Our target is an RNA-binding protein, or possibly one domain of it: MVKPSGFLNEHLDEKVELLLKDGSTIEGTLIGYDDHMNLVLEDSEEKKKDKHRRIGTIVLRGNNVVTINPA

We start from this antibody Fv, numbered sequentially along each chain: VH: EVQLQQSGPELVKPGASVKMSCKASGYDFTLHRIHWVKQKPGQGLEWIGYISPKNGKAKYNEKFKGKATLTSDKSSSTAYMELSSLASEDSAVYYCARISPVGDDDYWGQGTLVTVSA VL: NIMMTQSPSSLAVSAGEKVTMSCKSSQSLQYDDKQLYLLAWYQQKPGQSPKLLIYWVSKRDSGVPDRFTGSGSGTDFTLTISSVQAEDLAVYYCHQMRSGITFGGGTKLEIK

Backbone model:
């Protein structure tokens, strides 16, 4: 199992895909994170059921994120 | 401790170019973008753009496309900005900064004064 | 581009007084009600580089005195200094990162 900070550092300035607790996914460029696993994504796109929308730069609280994968 | 040390002041003539540096220390240079910010005397802050040392990609405020060129050198942990076709409106202090996207632990260089004078 | 408008452009108060300054964005900085806002406040003292005070609207950066309070939502944001001290003489800038990066024009605070 890769430590979270090691994975996040390896993928800084790279696209990642997040699965959120509400079942939606967000894809974007990982540009920052903190010790509480709050994540900042740039040029983000939300995928919810059959809808996609561009949402720009967002901060996601760590407690809403289920999984983080390379995109 | 994180430090950003900027190059010294520049006195340049109209039409010339200038290249300034921002040397980073105290952290892994590849893990953080370097932002550049302009401040004319007695005026506010204006974002120029950033460089990603990890992948070498830069992003620019549209106002500064064609004026500013941002680069970096991983081996020396140094970011650079070149300003071209200098005019009087380019006279300003230019800061480099490691601006945290999660909001904490911002680090700013001391600024580089550029004076454009005939 | 999201424009940031600060008011007032300057003000002067006596030490110990409460100060409130405003920052308004041209578009909402909120994606939805579960998101943190990428809105920050910077302090720039004479002759110095900018220093982060507040991020995510209301979170104080490390070492920032608790007299500095940020608040707001949507398009309207406020920095409050509950009891101004002499060392608070500075220009204060708001800053957004939702879409690009833009600074407000600044609010200059003077101490009588």
């Amino acid at each position: 199992m890769v430590k979270p900070s090691g994975f996040l550092n390896e993928h800084l300035d790279e696209k990642v895909e997040l699965l959120l607790k509400d079942g939606s996914t967000i894809e974007g460029t990982l540009i920052g994170y903190d010790d509480h696993m709050n994540l900042v994504l740039e040029d983000s796109e939300e995928k919810k059921k059959d809808k996609h929308r561009r949402i720009g730069t967002i901060v996601l609280r760590g407690n809403n994120v289920v999984t983080i994968n390379p995109a | 401790e994180v430090q950003l040390q900027q190059s010294g002041p520049e006195l340049v003539k109209p039409g010339a170019s200038v290249k300034m540096s921002c040397k980073a220390s105290g952290y892994d240079f590849t893990l953080h973008r370097i932002h550049w910010v302009k401040q004319k005397p007695g005026q506010g802050l204006e974002w120029i753009g950033y460089i990603s040392p990890k992948n070498g990609k830069a992003k620019y405020n549209e106002k500064f496309k064609g004026k500013a060129t941002l680069t970096s050198d991983k081996s020396s942990s140094t970011a650079y900005m070149e300003l071209s076709s200098l005019a009087s409106e380019d006279s300003a202090v230019y800061y480099c900064a490691r601006i945290s996207p999660v909001g904490d632990d911002d680090y700013w260089g001391q600024g580089t004064l550029v004076t454009v004078s005939a | 581009n999201i424009m940031m408008t600060q008011s007032p452009s300057s003000l002067a108060v006596s030490a110990g007084e409460k100060v409130t300054m405003s920052c308004k964005s041209s578009q909402s900085l909120q994606y939805d009600d579960k998101q943190l806002y990428l809105l920050a406040w910077y302090q720039q003292k004479p002759g110095q580089s900018p220093k982060l005070l507040i991020y995510w609207v209301s979170k104080r950066d490390s070492g920032v005195p608790d007299r500095f309070t940020g608040s707001g939502s949507g398009t309207d944001f406020t920095l409050t200094i509950s009891s101004v001290q002499a060392e608070d003489l500075a220009v204060y800038y708001c800053h957004q990162m939702r879409s690009g990066i833009t600074f407000g024009g600044g609010t200059k605070l003077e101490i009588k």

Every structure I describe, and everything I call an effect on binding, is a computational prediction rather than a measurement.

Our first candidate combines light-chain L36W and W56A, and what it does to predicted binding is essentially nothing. Leu36 in CDR-L1 rests on the target's Val59 and Arg61, and Trp56 in CDR-L2 on Asn38 and Val59. Alanine at 56 makes no lasting contact, but the new Trp36 picks up Asn38 and Val59, so one ring may be standing in for the other. The starting design remains the parent, our best so far.

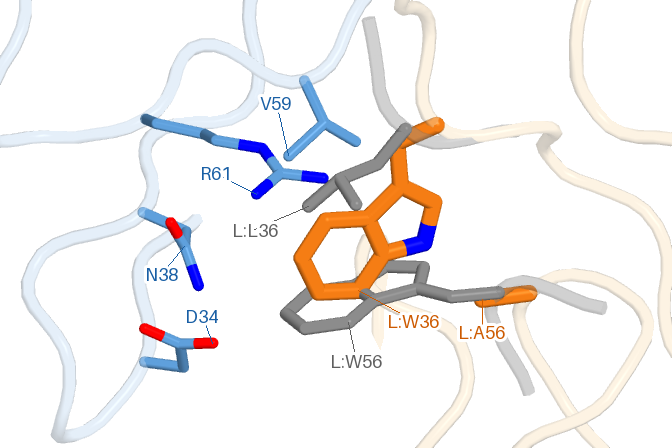
Light-chain L36W and W56A near the target's Asn38, Val59 and Arg61, with old side chains gray, new ones orange and target residues blue. Each close-up shows one of several predicted models, with close polar atoms joined by dashes; a bond that most other predictions lack is treated as absent in the text.

Take heavy-chain L31K with light-chain Y31N: this candidate is predicted to bind about as tightly as the parent. In CDR-H1, lysine trades leucine's packing on the target's Asn9 and Leu12 for a salt bridge and a hydrogen bond with Glu10. In CDR-L1, Tyr31 lies against the target's Arg53, Ile55 and Ile58 and hydrogen-bonds to Arg53; asparagine keeps Ile58 and bonds to the Ile55 backbone. Gains and losses may cancel, and we keep neither change.

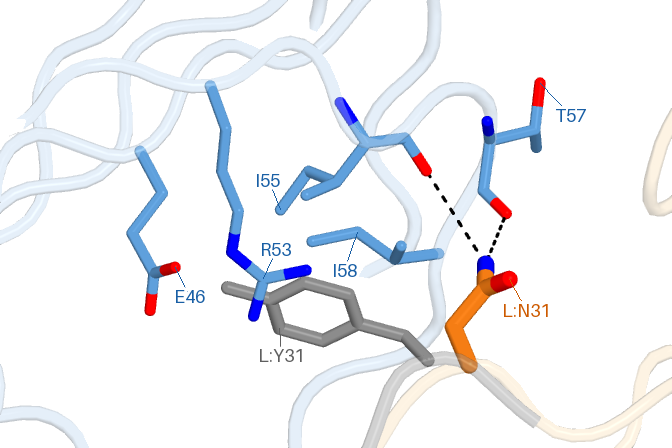
Light-chain Y31N beside the target's Arg53, Ile55 and Ile58.

It seems that light-chain Y31H and L38H, placed together in the parent, are unfavorable to predicted binding. His31 hydrogen-bonds to the target's Glu46 and still touches Ile55, but lets go of Arg53 and Ile58. Leu38 covers the target's Thr57 and Val59, whereas histidine reaches only Val59. Polar rings may suit this largely hydrophobic strand poorly, though we cannot separate their effects. The parent stays.

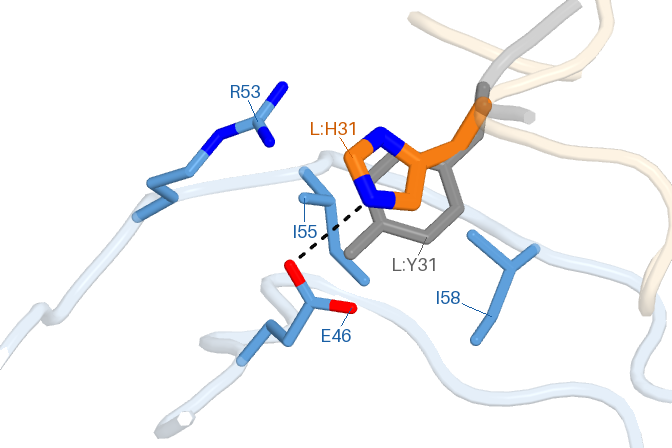
Light-chain Y31H with the target's Glu46, Arg53, Ile55 and Ile58.

Now to CDR-H2, where what heavy-chain Y50A and K54G do to modelled binding is reduce it. Tyr50 hydrogen-bonds to the target's Glu42, while Lys54 bonds to the backbone of Glu10 and Leu12 and pairs with Glu14. Neither small replacement holds on to anything. Heavy-chain Lys59 steps in with a salt bridge to Glu42, apparently without making up the loss, so we leave both changes behind.

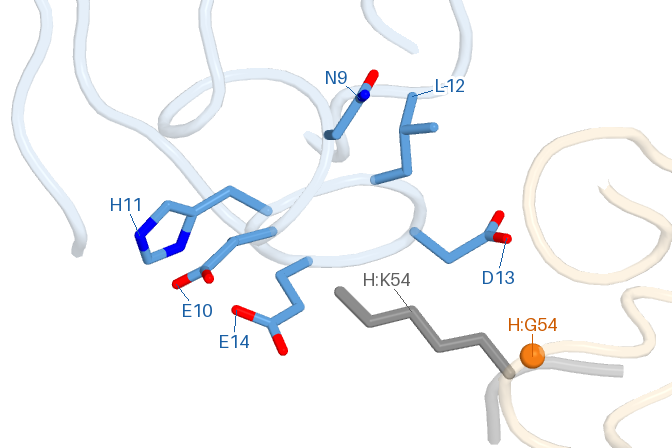
Heavy-chain K54G beside the target's Glu10, Leu12 and Glu14.

With heavy-chain R33V and P101D, the candidate is expected to bind far less tightly than the parent. It has no reliable pose, so we can only reason from what is removed. Arg33 in CDR-H1 bridges the target's Asp13 and Glu42, and Pro101 in CDR-H3 sits on Ile31 and Val40. Losing a positive charge between acids could be costly, as could putting a carboxylate on a hydrophobic patch. We discard the pair.

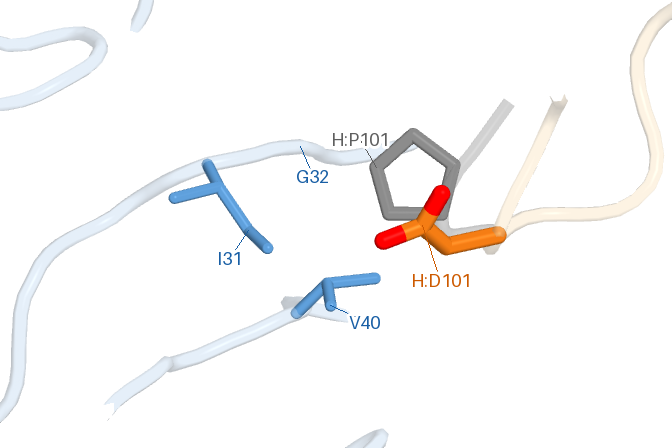
Heavy-chain P101D with the target's Ile31, Gly32 and Val40.

Heavy-chain N55R with light-chain W56E appears unfavorable to predicted binding. Asn55 in CDR-H2 only grazes the target's Asp13, and arginine settles against it without forming a salt bridge. Meanwhile, glutamate gives up tryptophan's packing on the target's Asn38 and Val59 and comes close to Asp34. Repulsion between those acids is a plausible cost, and the parent is unchanged.

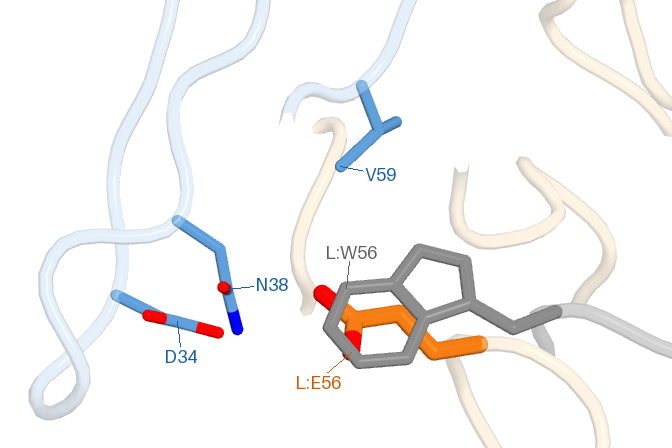
Light-chain W56E near the target's Asp34, Asn38 and Val59.

What do heavy-chain S52P and K54P do to computed binding? They reduce it greatly. Ser52 loses its hydrogen bond to the target's Asp13, and position 54 loses its hold on Glu10, Leu12 and Glu14. Proline cannot donate a hydrogen bond, and it may also distort CDR-H2. Elsewhere, heavy-chain Asp104 ends up near the target's like-charged Asp34. Neither change goes forward.

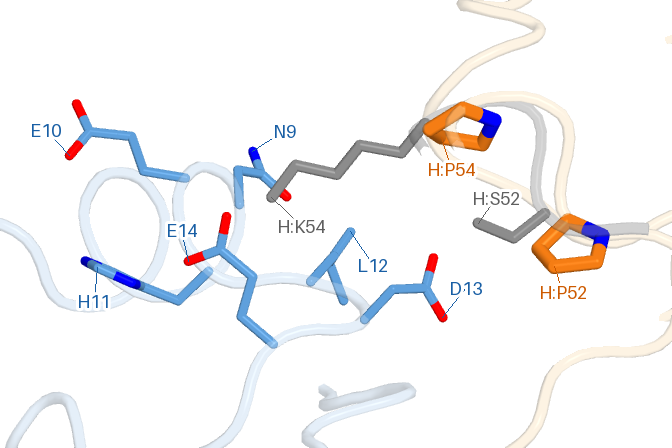
Heavy-chain S52P and K54P along the target's Asn9 to Glu14.

The candidate with heavy-chain L31R and light-chain Q35W is modelled to bind about as tightly as the parent. Arginine leaves the target's Asn9 and Leu12 for Glu10, bonding to its backbone. Gln35 in CDR-L1 only skims the target, whereas tryptophan lies against Ile55, Ile58 and Leu60. But heavy-chain Arg33 loses the target's Ile31, and heavy-chain Val102 loses Asp34 and Val40, which may offset the new packing. We stay with the parent.

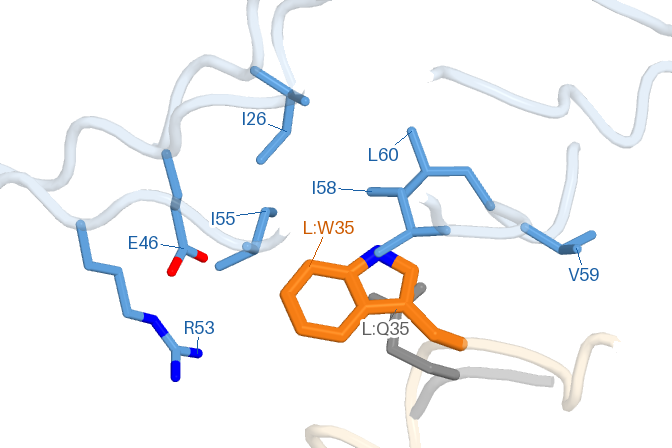
Light-chain Q35W with the target's Ile55, Ile58 and Leu60.

Heavy-chain K54Y, on its own, seems strongly unfavorable to predicted binding. No dependable pose emerges, but this time a single change is responsible. Tyrosine is bulky and neutral, and I would infer that it cannot replace a flexible, positive side chain among the target's backbone carbonyls and Glu14. Lysine stays.

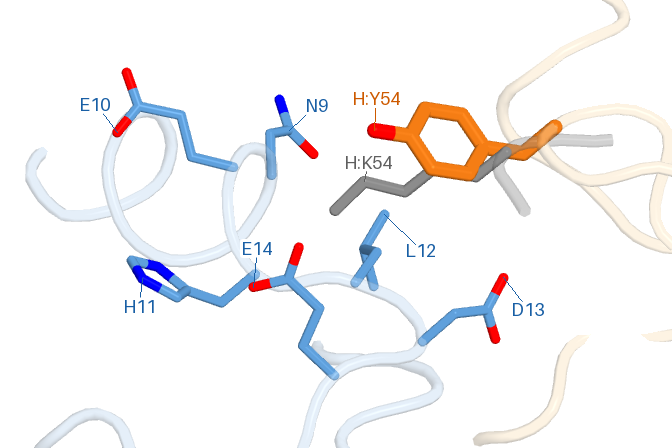
Heavy-chain K54Y and the target's Asn9 to Glu14.

The effect of heavy-chain K54R with light-chain Y31N is to reduce predicted binding. Arginine exchanges lysine's partners for the target's Asn9 backbone, packing on Leu12 and a salt bridge with Asp13. Asn31 retains only the target's Ile55, and light-chain Trp56 slips off Val59. Asparagine was tolerated in our earlier pairing, so the contacts do not settle the blame. We set this candidate aside.

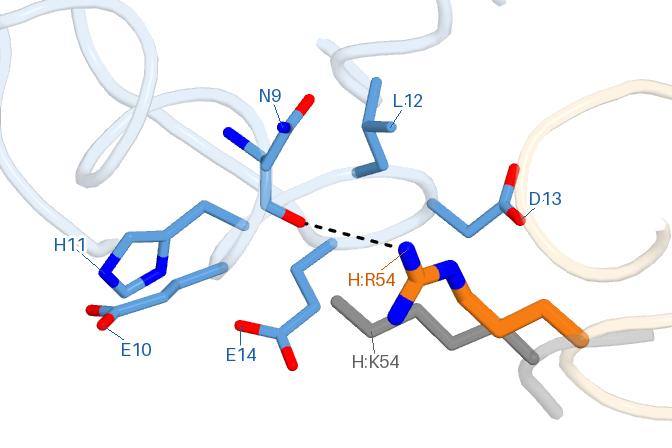
Heavy-chain K54R beside the target's Asn9, Leu12, Asp13 and Glu14.

Carrying heavy-chain R33D and light-chain L36H, the antibody is predicted to bind far less tightly than the parent. Its placement is too uncertain to read contacts from. Aspartate reverses the charge that paired with the target's Asp13 and Glu42, which should be repulsive, while histidine replaces the leucine resting on Val59 and Arg61. I suspect the charge reversal, although it is not tested alone. The parent stands.

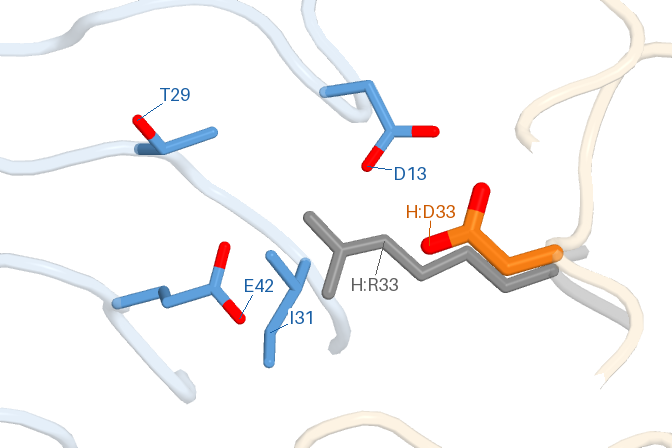
Heavy-chain R33D, laid onto the parent's pose, near the target's Asp13, Ile31 and Glu42.

It seems that heavy-chain K54R with P101Y is favorable to modelled binding. Arg54 now hydrogen-bonds to the target's backbone at Asn9 and Leu12. Tyr101 keeps proline's contacts with Ile31 and Val40 and extends to Thr57, although neighboring Val102 loses the target's Val40. Since K54R also appeared in a weaker candidate, the broader ring is a tempting explanation, but nothing isolates it. Both changes go into the new parent.

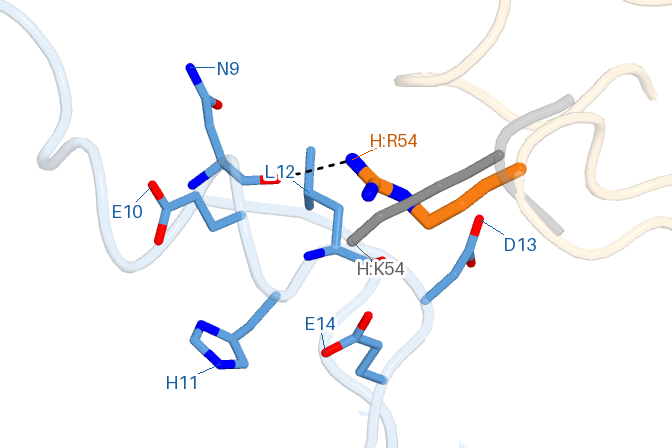
Heavy-chain K54R with the target's Asn9, Glu10, Leu12 and Glu14.

What heavy-chain R33T and Y101K do to this parent's predicted binding is reduce it sharply. The antibody adopts a different pose. Thr33 touches the target's Leu12, with the bridges to Asp13 and Glu42 gone, and Lys101 swaps tyrosine's packing for a hydrogen bond to the Ile31 backbone. Presumably the original pose depends on one or both of the replaced residues, so we retain them.

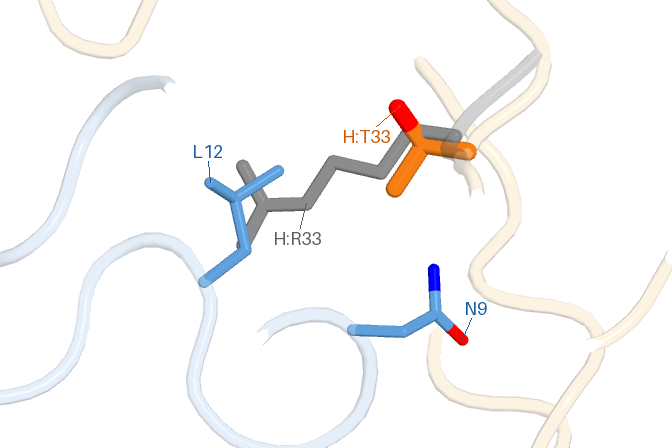
Heavy-chain R33T near the target's Asn9 and Leu12, with the parent laid onto the new pose.

The candidate combining heavy-chain V102L and light-chain Q35F is expected to bind more tightly than the parent. In CDR-H3, the longer leucine keeps valine's contacts with the target's Tyr33 and Asp34 and recovers Val40. Where glutamine touched only the target's Ile58, phenylalanine spreads over Ile26, Ile55, Ile58 and Leu60. Both plausibly bury more hydrophobic surface, and they go forward together as our parent.

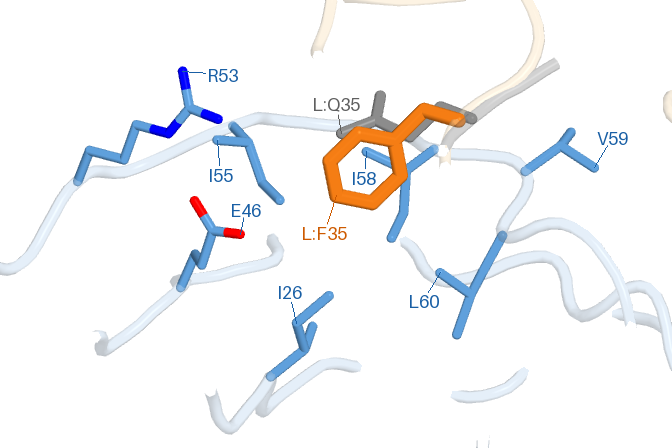
Light-chain Q35F with the target's Ile26, Ile55, Ile58 and Leu60.

Light-chain Y31L, placed alone in that parent, appears favorable to computed binding. Tyrosine here touches the target's Ile55 and Ile58 and bonds to the Ile55 backbone. Leucine simply packs on Ile55, while light-chain Arg98 in CDR-L3 regains a hydrogen bond to that backbone. The contacts do not fully explain the gain; perhaps a compact, nonpolar side chain fits better now that Phe35 shares the patch. We keep it.

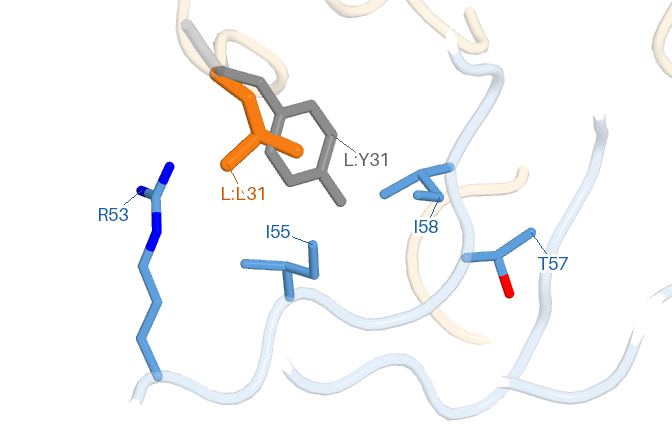
Light-chain Y31L with the target's Arg53, Ile55 and Ile58.

That gives us the best design overall, carrying heavy-chain K54R, P101Y and V102L and light-chain Y31L and Q35F. It has a confidently modelled interface and is predicted to bind far better than the start.

Here is its sequence: VH: EVQLQQSGPELVKPGASVKMSCKASGYDFTLHRIHWVKQKPGQGLEWIGYISPRNGKAKYNEKFKGKATLTSDKSSSTAYMELSSLASEDSAVYYCARISYLGDDDYWGQGTLVTVSA VL: NIMMTQSPSSLAVSAGEKVTMSCKSSQSLQLDDKFLYLLAWYQQKPGQSPKLLIYWVSKRDSGVPDRFTGSGSGTDFTLTISSVQAEDLAVYYCHQMRSGITFGGGTKLEIK

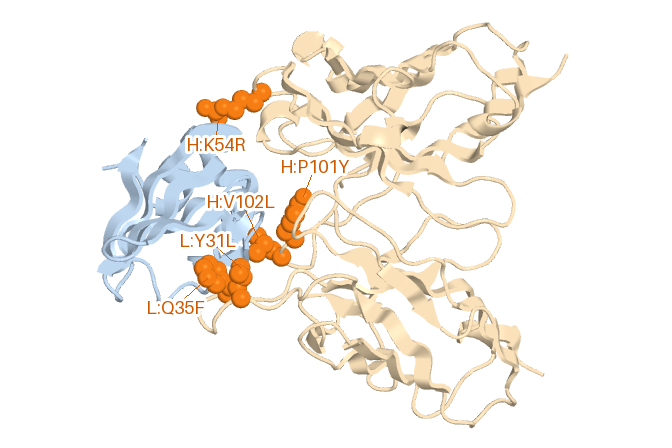
The final complex, with the target pale blue, the antibody pale orange and side chains that differ from the start as orange spheres.

So what does this target want? At its acidic patch, the predictions favor positive charges and hydrogen-bond donors: heavy-chain Arg33 between the target's Asp13 and Glu42, Ser52 and Tyr50 bonding to those same acids, and lysine or arginine at 54 reaching the backbone around Leu12 and the Glu14 side chain.

On the hydrophobic surfaces, they favor nonpolar and aromatic packing. Heavy-chain Tyr101 and Leu102 cover the target's Ile31, Tyr33 and Val40. Light-chain Phe35 lies across the target's Ile26, Ile55, Ile58 and Leu60, with Leu31 on Ile55, Leu36 and Leu38 on Val59, and Arg98 bonding to the backbone nearby.

The predictions disfavor losing the positive charge at heavy-chain 54 and, judging from paired changes, replacing heavy-chain Arg33, putting prolines at 52 and 54, or placing a charge at 101. On the light chain, they count against histidines at 31 and 38 together, and against an acid at 56, close to the target's Asp34.